The target is a YlxR domain-containing protein from the Terrabacteria group.

Target sequence: MKAKKVPLRQCIGCMEGKPKKELIRIVRTPDGEIKIDRTGKAAGRGAYLCDCMECLNKAQKKKALNRAFQQDIGDEIYGKLYEELKNNG

Starting minibinder: SIEDEIEEAIENLSDKQLRRLLLFLFGRMEGKPVSESQFDEVVKYMSEAYKNQPIPRLSLEEAKNKEKFKEFLYYIVADFDDEVVLEFIKQ

Backbone model:
Amino acid sequence: MKAKKVPLRQCIGCMEGKPKKELIRIVRTPDGEIKIDRTGKAAGRGAYLCDCMECLNKAQKKKALNRAFQQDIGDEIYGKLYEELKNNG
Amino acid sequence: SIEDEIEEAIENLSDKQLRRLLLFLFGRMEGKPVSESQFDEVVKYMSEAYKNQPIPRLSLEEAKNKEKFKEFLYYIVADFDDEVVLEFIKQ
């Protein structure tokens, strides 16, 4: 590797590439639980989102999590994500 | 920094160790062990899992190129616990 690179990830709401540290991670754990992973330590497949309600709203409207996790993501899960984001913000 | 230690550690891995690292990361993602015989399947899974991210894609052909494999691994290890990754690499 030639030089130190900051890992970029794409926000599923606004579709902008940003340093991973500026995004929150939404993880689907091996057990199938979908939750916000603010630590970066949770095992599972991840999707990334700006730490704002606007980006979660955009992602929900276009069903970005359904595509990222290749499964049907119900409104109940989005409701839980809204509550976690609001409570941790 | 631990990130610098991980980058240096990956740079020095053999082809066999690089394959084992990918399998280890997959096992942590899926919550189950995986054998070396599943390597091709794991490459395809990990390539699909990261297909929409701004990182190099990894095909089976590109996994044979040591430098491309290292670059892919460097970007994806950021999604895992740094201490866990480093401990695995150094054992």

Every structure and binding outcome described here comes from prediction, and none has been measured.

## Trial 1: Ala49Asn

With Ala49Asn in the binder's third helix, predicted affinity falls. The alanine only grazes the target's Arg45, and the asparagine variant cannot be placed on the target with confidence. A larger polar group may fit poorly here, though there are no reliable new contacts to confirm that. The starting design remains the parent, the best design so far and the base for the next edit.

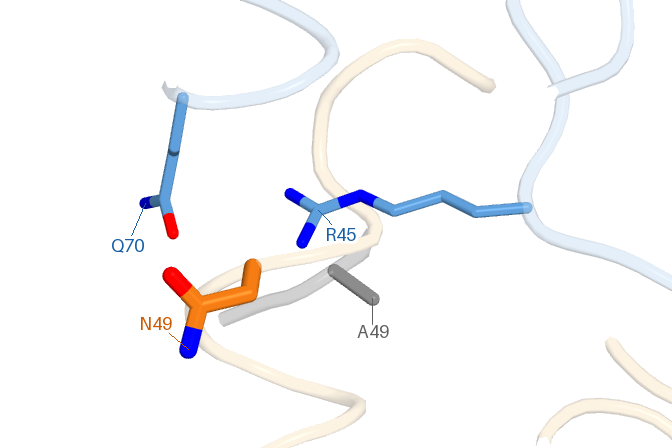
Ala49Asn overlaid on the parent's pose near target Arg45 and Gln70, with the old side chain in gray, the new one in orange and target residues in blue. Only one of the repeated predictions is pictured each time, with dashes for its possible hydrogen bonds; only those that persist from model to model count as bonds in the text.

## Trial 2: Tyr74Gln

Tyr74Gln changes the binder's fifth helix, and the modelled interface improves. The tyrosine hydrogen-bonds to the backbone of target Lys5, whereas the glutamine makes no consistent contact in this model.

The benefit may come from next door. Binder Tyr75 gives up its packing against target Lys5 and Pro7, settles against Arg9 and gains a hydrogen bond to the backbone of Leu8. That rearrangement seems to outweigh the losses, which include the salt bridge from binder Glu71 to target Lys5. This variant becomes the parent.

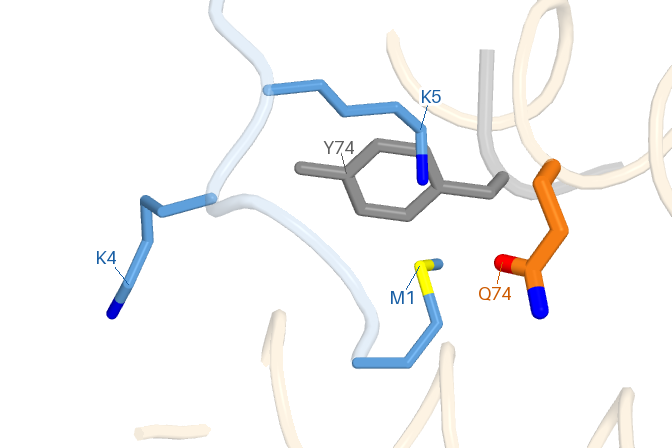
Tyr74Gln with target Met1, Lys4 and Lys5.

## Trial 3: Asp79Glu

Asp79Glu lengthens an acidic side chain in the fifth helix, and predicted affinity falls sharply. The aspartate forms a salt bridge with target Arg9 and a hydrogen bond with target Tyr48. With glutamate, the prediction finds no dependable binding mode. Since the charge is unchanged, geometry is the likely problem: an extra methylene could carry the carboxylate past the spot where it meets both partners.

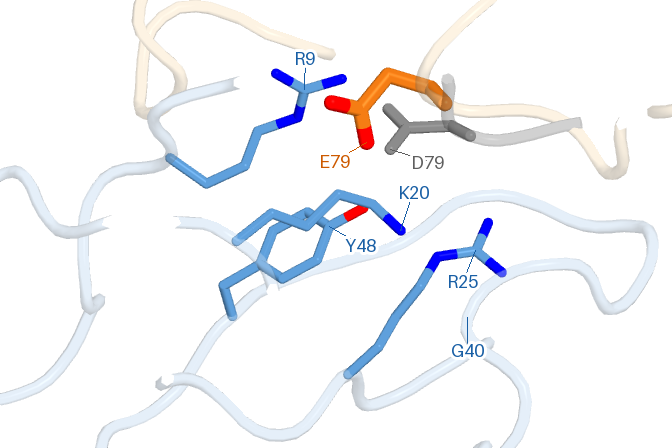
Asp79Glu overlaid on the parent's pose, among target Arg9, Lys20, Arg25, Gly40 and Tyr48.

## Trial 4: Met29Lys

After Met29Lys, in the binder's second helix, predicted affinity is far lower. The methionine lies against target Gly44 and Arg45, while the lysine variant has no well-defined position on the target. Lysine has similar reach but ends in a charge, which probably suits this packing site poorly, especially beside a positive arginine.

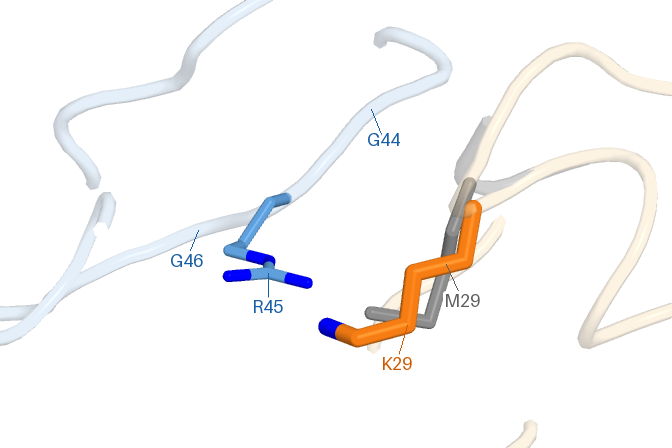
Met29Lys beside target Gly44, Arg45 and Gly46.

## Trial 5: Met29Gly

Met29Gly removes the same side chain entirely, and the modelled interface deteriorates badly. Nothing is left to cover target Gly44 and Arg45, and the binder's placement becomes uncertain. Glycine adds no charge, so the methionine's packing itself appears to matter, although glycine may also loosen the helix.

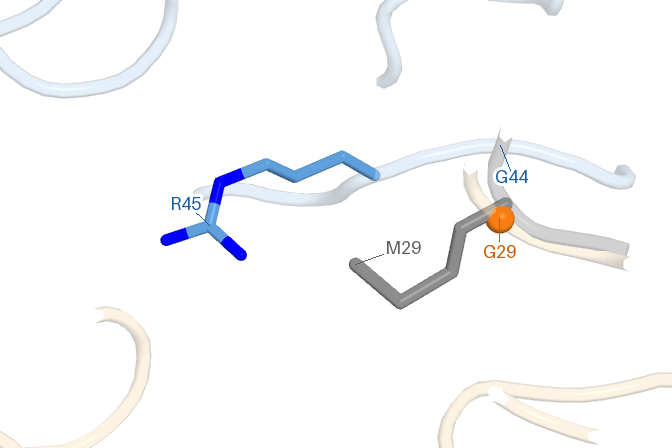
Met29Gly with target Gly44 and Arg45.

## Trial 6: Ala49Leu and Tyr75Trp

Ala49Leu and Tyr75Trp together give lower predicted affinity than the parent. The leucine makes fuller contact with target Arg45 than alanine does. The tryptophan rests on target Lys5 and Pro7 and keeps the backbone hydrogen bond to Arg9, but loses the tyrosine's side-chain hydrogen bonds to Arg9 and the Leu8 backbone. A hydrogen bond from binder Glu48 to target Gln70 also disappears.

Trading polar contacts for bulk may be the cost, but neither edit can be blamed alone, and neither is kept.

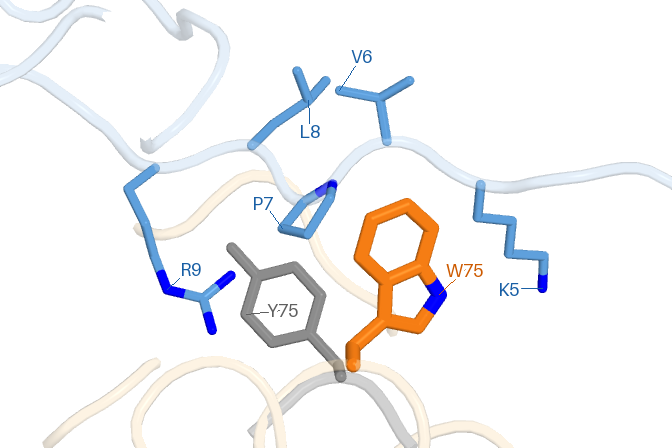
Tyr75Trp along target Lys5, Val6, Pro7, Leu8 and Arg9.

## Trial 7: Met29Thr

With Met29Thr, predicted affinity falls steeply. The parent's contact with target Gly44 and Arg45 gives way to a complex too uncertain to interpret. Threonine is short, polar and branched close to the backbone, so it probably cannot supply the long, pliable nonpolar surface that methionine offers.

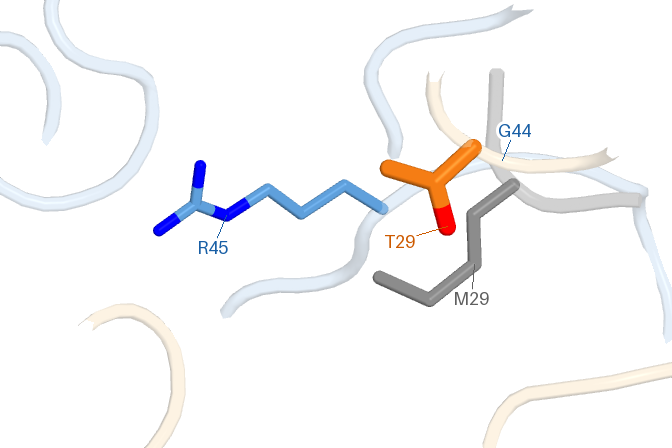
Met29Thr next to target Gly44 and Arg45.

## Trial 8: Gln53Asn

Gln53Asn shortens a side chain in a binder loop, and the modelled interface deteriorates. The glutamine lies along target Arg9 and hydrogen-bonds to the backbone of target Gln10. Asparagine loses that bond and only brushes Arg9, and binder Glu48 loses its bond to target Gln70. The amide group is the same, which suggests that this position needs glutamine's reach.

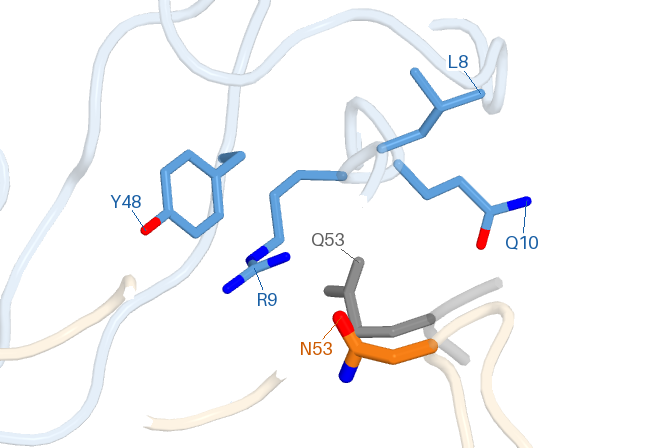
Gln53Asn with target Leu8, Arg9, Gln10 and Tyr48.

## Trial 9: Ala49Tyr

Ala49Tyr puts an aromatic ring on the third helix, and predicted affinity is lower. The tyrosine leans on target Arg45 and hydrogen-bonds to the backbone of target Gly46, which is more than alanine manages. However, binder Met29 loses its packing against Arg45, and the bond from binder Glu48 to target Gln70 goes too. A larger residue here seems to make its own contacts at its neighbors' expense.

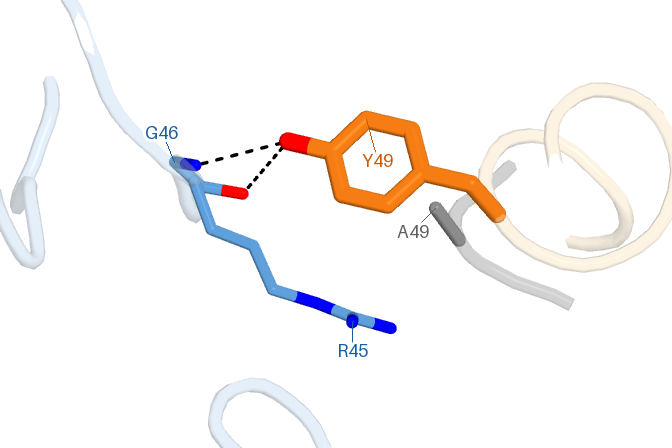
Ala49Tyr beside target Arg45 and Gly46.

## Trial 10: Asp81Asn

Asp81Asn removes a negative charge from a binder loop and leaves predicted affinity about the same. Either side chain only skims target Lys41, so the charge apparently contributes little. Binder Asp79 gains a salt bridge with target Lys20, but without a clear overall benefit, and the parent stays as it is.

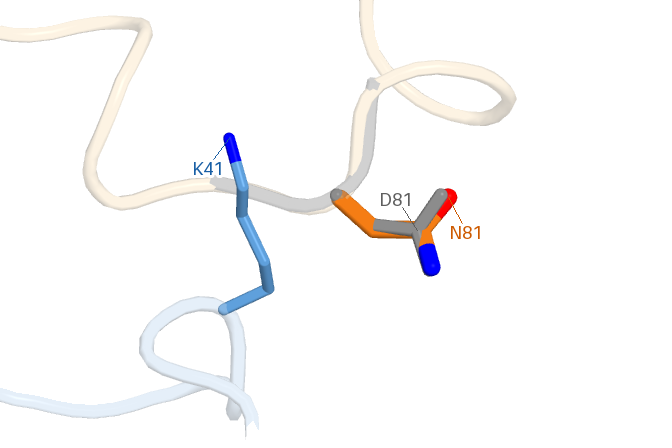
Asp81Asn near target Lys41.

## Trial 11: Ala49Gln and Ala78Thr

When Ala49Gln is combined with Ala78Thr, predicted affinity falls. The glutamine makes only glancing contact with target Arg45, Ala68 and Gln70. In the fifth helix, the threonine keeps alanine's contact with target Pro7 and adds a hydrogen bond to Arg9 and a backbone hydrogen bond to Lys20. Binder Glu48 again loses its bond to target Gln70.

The result fits the other enlargements of binder Ala49, but the threonine's own effect cannot be separated out.

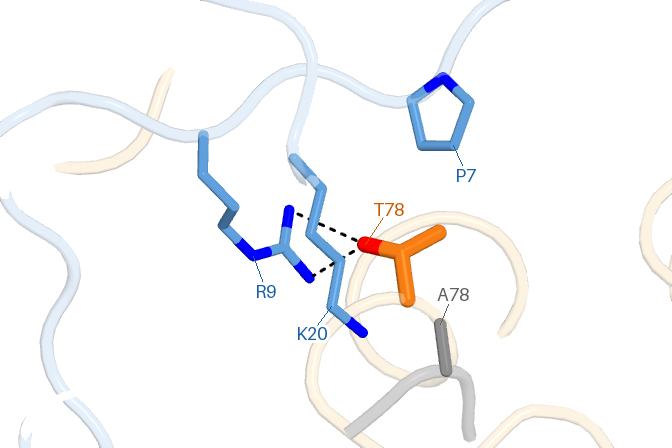
Ala78Thr with target Pro7, Arg9 and Lys20.

## Trial 12: Tyr45Glu

Tyr45Glu places an acid on the binder's third helix, and predicted affinity rises. The tyrosine rests against target Arg45 and hydrogen-bonds to it, while the glutamate forms a salt bridge with it. Binder Glu30 now makes its own salt bridge to that arginine, and binder Ala49 fits more closely against it.

Surrounding the arginine's positive tip with carboxylates probably explains the gain. The bond from binder Glu48 to target Gln70 is lost here as well, so it appears dispensable. The new parent carries Tyr45Glu and Tyr74Gln.

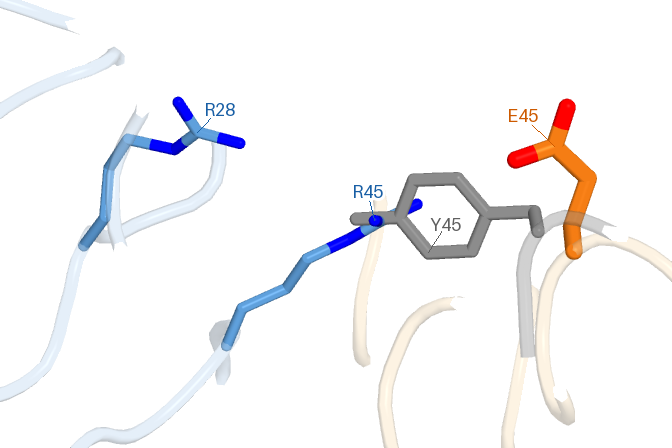
Tyr45Glu with the target's Arg28 and Arg45.

## Trial 13: Glu7Gln

With Glu7Gln in the first helix, predicted affinity is essentially unchanged. Although binder Glu7 touches target Met1 in the starting design, it has no lasting contact in the current parent, and neither does the glutamine. Removing the charge seems to matter little, and the edit is not carried forward.

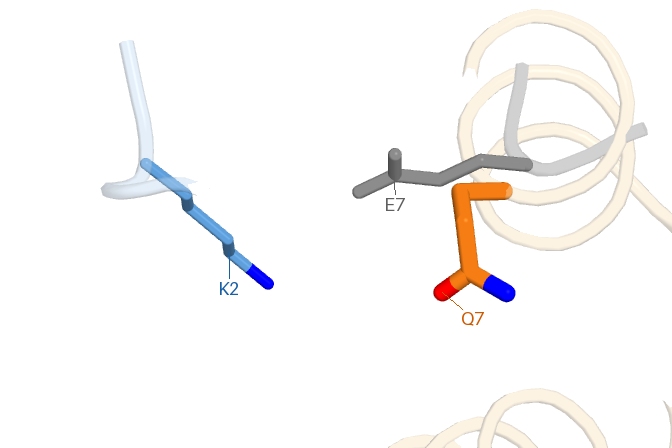
Glu7Gln near target Lys2.

## Trial 14: Met29Glu

Met29Glu brings another acid toward the same region, and predicted affinity is far lower. Methionine's packing against target Gly44 and Arg45 is replaced by no trustworthy arrangement at all. A nearby arginine is evidently not enough to make glutamate useful. With both charges faring poorly, binder position 29 most likely calls for nonpolar contact.

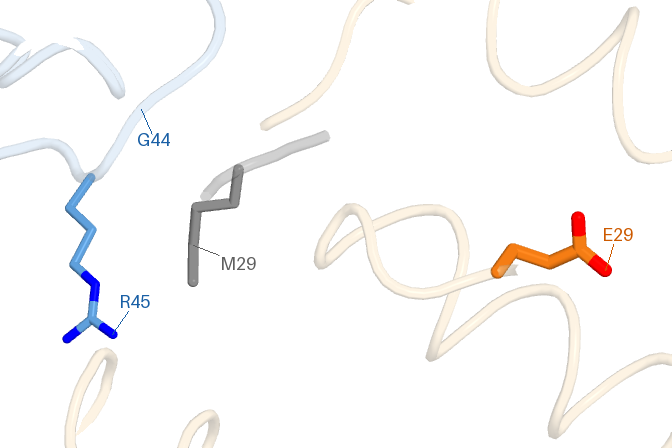
Met29Glu overlaid on the parent's pose, beside target Gly44 and Arg45.

## Trial 15: Arg28Ile and Met29Gln

Arg28Ile and Met29Gln alter neighbors in the binder's second helix, and the modelled interface deteriorates severely. In the parent, binder Arg28 lightly touches target Pro30 and Ala43, while Met29 covers target Gly44 and Arg45. The variant cannot be reliably positioned. The earlier trials make the missing methionine the main suspect, though the isoleucine could contribute.

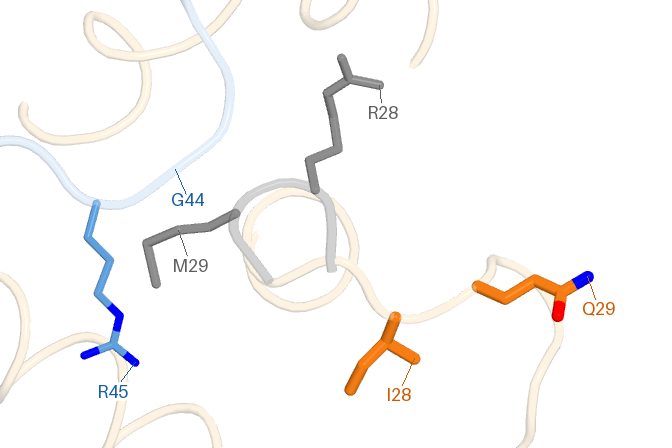
Met29Gln and Arg28Ile overlaid on the parent's pose, with target Gly44 and Arg45.

## Trial 16: Asp4Gly and Phe26Val

Pairing Asp4Gly in the first helix with Phe26Val in the second makes predicted affinity fall a long way. The aspartate's salt bridge with target Lys4 vanishes, as does the phenylalanine's faint contact with target Arg45, and neither replacement holds a contact of its own. Elsewhere, binder Ala49 loses its packing against Arg45, and binder Tyr75 loses its packing against target Leu8 and a hydrogen bond to target Arg9.

Glycine and valine are both relatively poor helix formers, so these scattered losses could reflect a disturbed binder fold. The trial does not show which edit matters more.

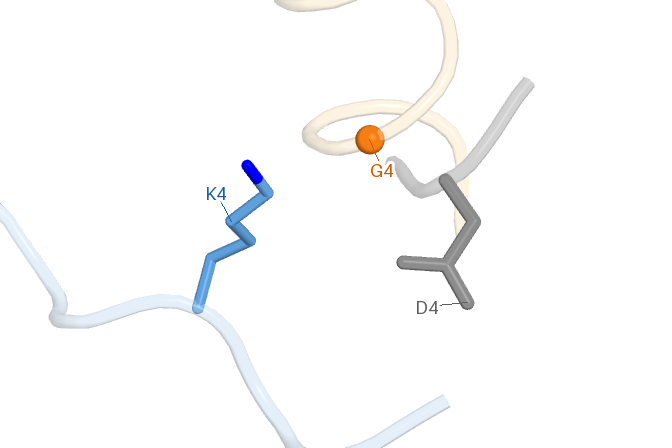
Asp4Gly with target Lys4.

## Trial 17: Gln74Ile

After Gln74Ile, predicted affinity holds about level. Neither side chain consistently engages the target, and binder Tyr75 loses its packing against target Leu8 at no evident cost. Since a polar and a nonpolar residue do about equally well, the earlier gain at position 74 may owe more to removing tyrosine than to adding glutamine. The parent keeps Gln74.

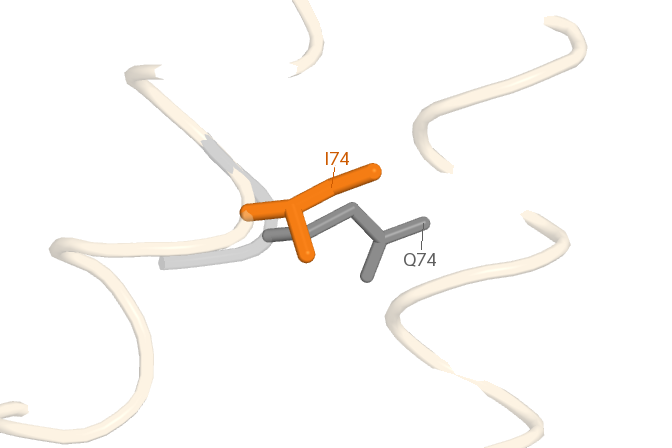
Gln74Ile, with no target residue close enough to be drawn.

## Trial 18: Asp79Trp

Asp79Trp gives far lower predicted affinity. In this parent, the aspartate forms salt bridges with target Arg9 and Lys20 and a hydrogen bond with target Tyr48. The tryptophan variant yields no convincing complex. Its large neutral ring cannot replace the salt bridges, and together with the glutamate result this suggests that the site selects for both charge and size.

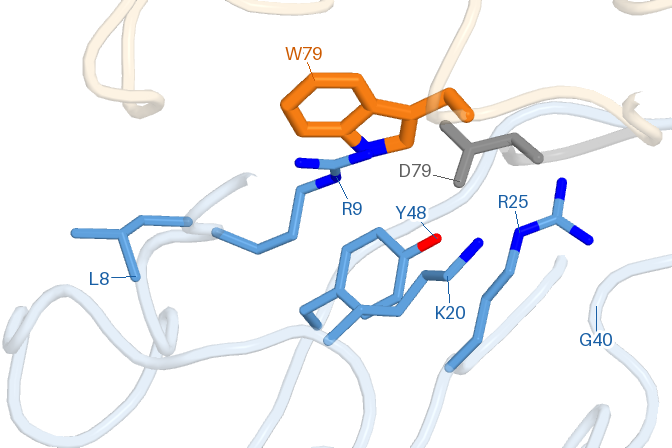
Asp79Trp among target Leu8, Arg9, Lys20, Arg25, Gly40 and Tyr48.

## Trial 19: Asn52Gln and Tyr75Gln

With Asn52Gln in a loop and Tyr75Gln in the fifth helix, the modelled interface improves. Binder residue 52 only grazes target Gln10, before and after. Binder Gln75 gives up the ring's packing against target Leu8 and Arg9, but keeps the hydrogen bonds to both and adds one to the backbone of target Val6. Binder Pro54 also gains contact with target Gln10.

An amide can both donate and accept hydrogen bonds, which plausibly suits this exposed stretch of target backbone. Still, neither edit is tested alone, so the credit belongs to the pair, and both are kept.

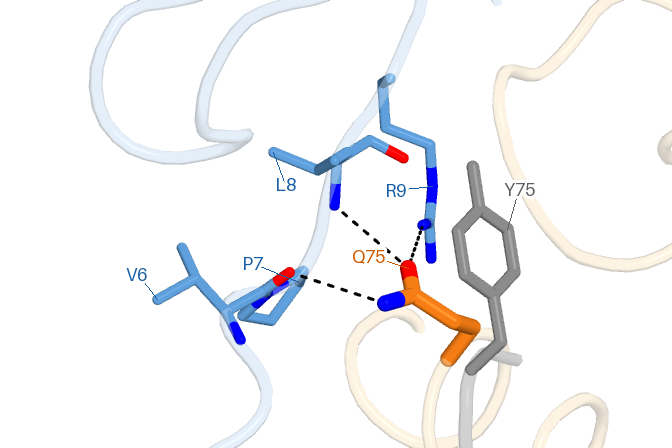
Tyr75Gln along target Val6, Pro7, Leu8 and Arg9.

## What the predictions favor

The best design overall comes from trial 19 and carries Tyr45Glu, Asn52Gln, Tyr74Gln and Tyr75Gln. Its predicted affinity is far higher than the starting design's, and its interface is modelled with confidence.

Final sequence: SIEDEIEEAIENLSDKQLRRLLLFLFGRMEGKPVSESQFDEVVKEMSEAYKQQPIPRLSLEEAKNKEKFKEFLQQIVADFDDEVVLEFIKQ

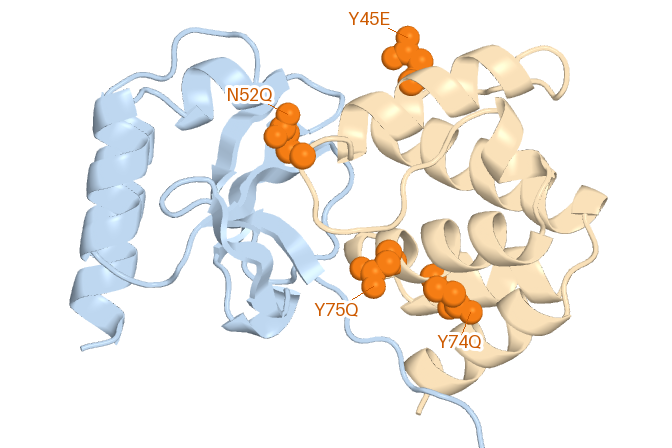
The whole final complex, with the target in pale blue, the binder in pale orange and the side chains that differ from the start as orange spheres.

This target presents a positively charged surface, and the predictions favor acids at particular places on it. Binder Asp79 is the clearest case, a short carboxylate that joins target Arg9, Lys20 and Tyr48. Binder Glu30 and Glu45 pair with target Arg45, and binder Asp82 with target Lys41, although positions 30 and 82 are not varied in these trials.

Around target Gly44 and Arg45, the models also favor nonpolar packing, from a long, flexible methionine at binder position 29 and a small alanine at 49. Along target Val6 to Gln10, they favor side chains that can hydrogen-bond to the backbone, here binder Gln53 and Gln75, with binder Pro54 and Ala78 supplying compact contact surfaces. Binder Gln74 rests against target Lys5 in the final model, but that position appears less demanding, as do 7 and 81.

The predictions argue against replacing binder Met29, enlarging Asp79 or Ala49, shortening Gln53, returning to tyrosine at 74, or cutting back Asp4 and Phe26 together. They favor side chains of the length and chemistry that each site calls for over extra bulk that displaces a neighbor's contacts.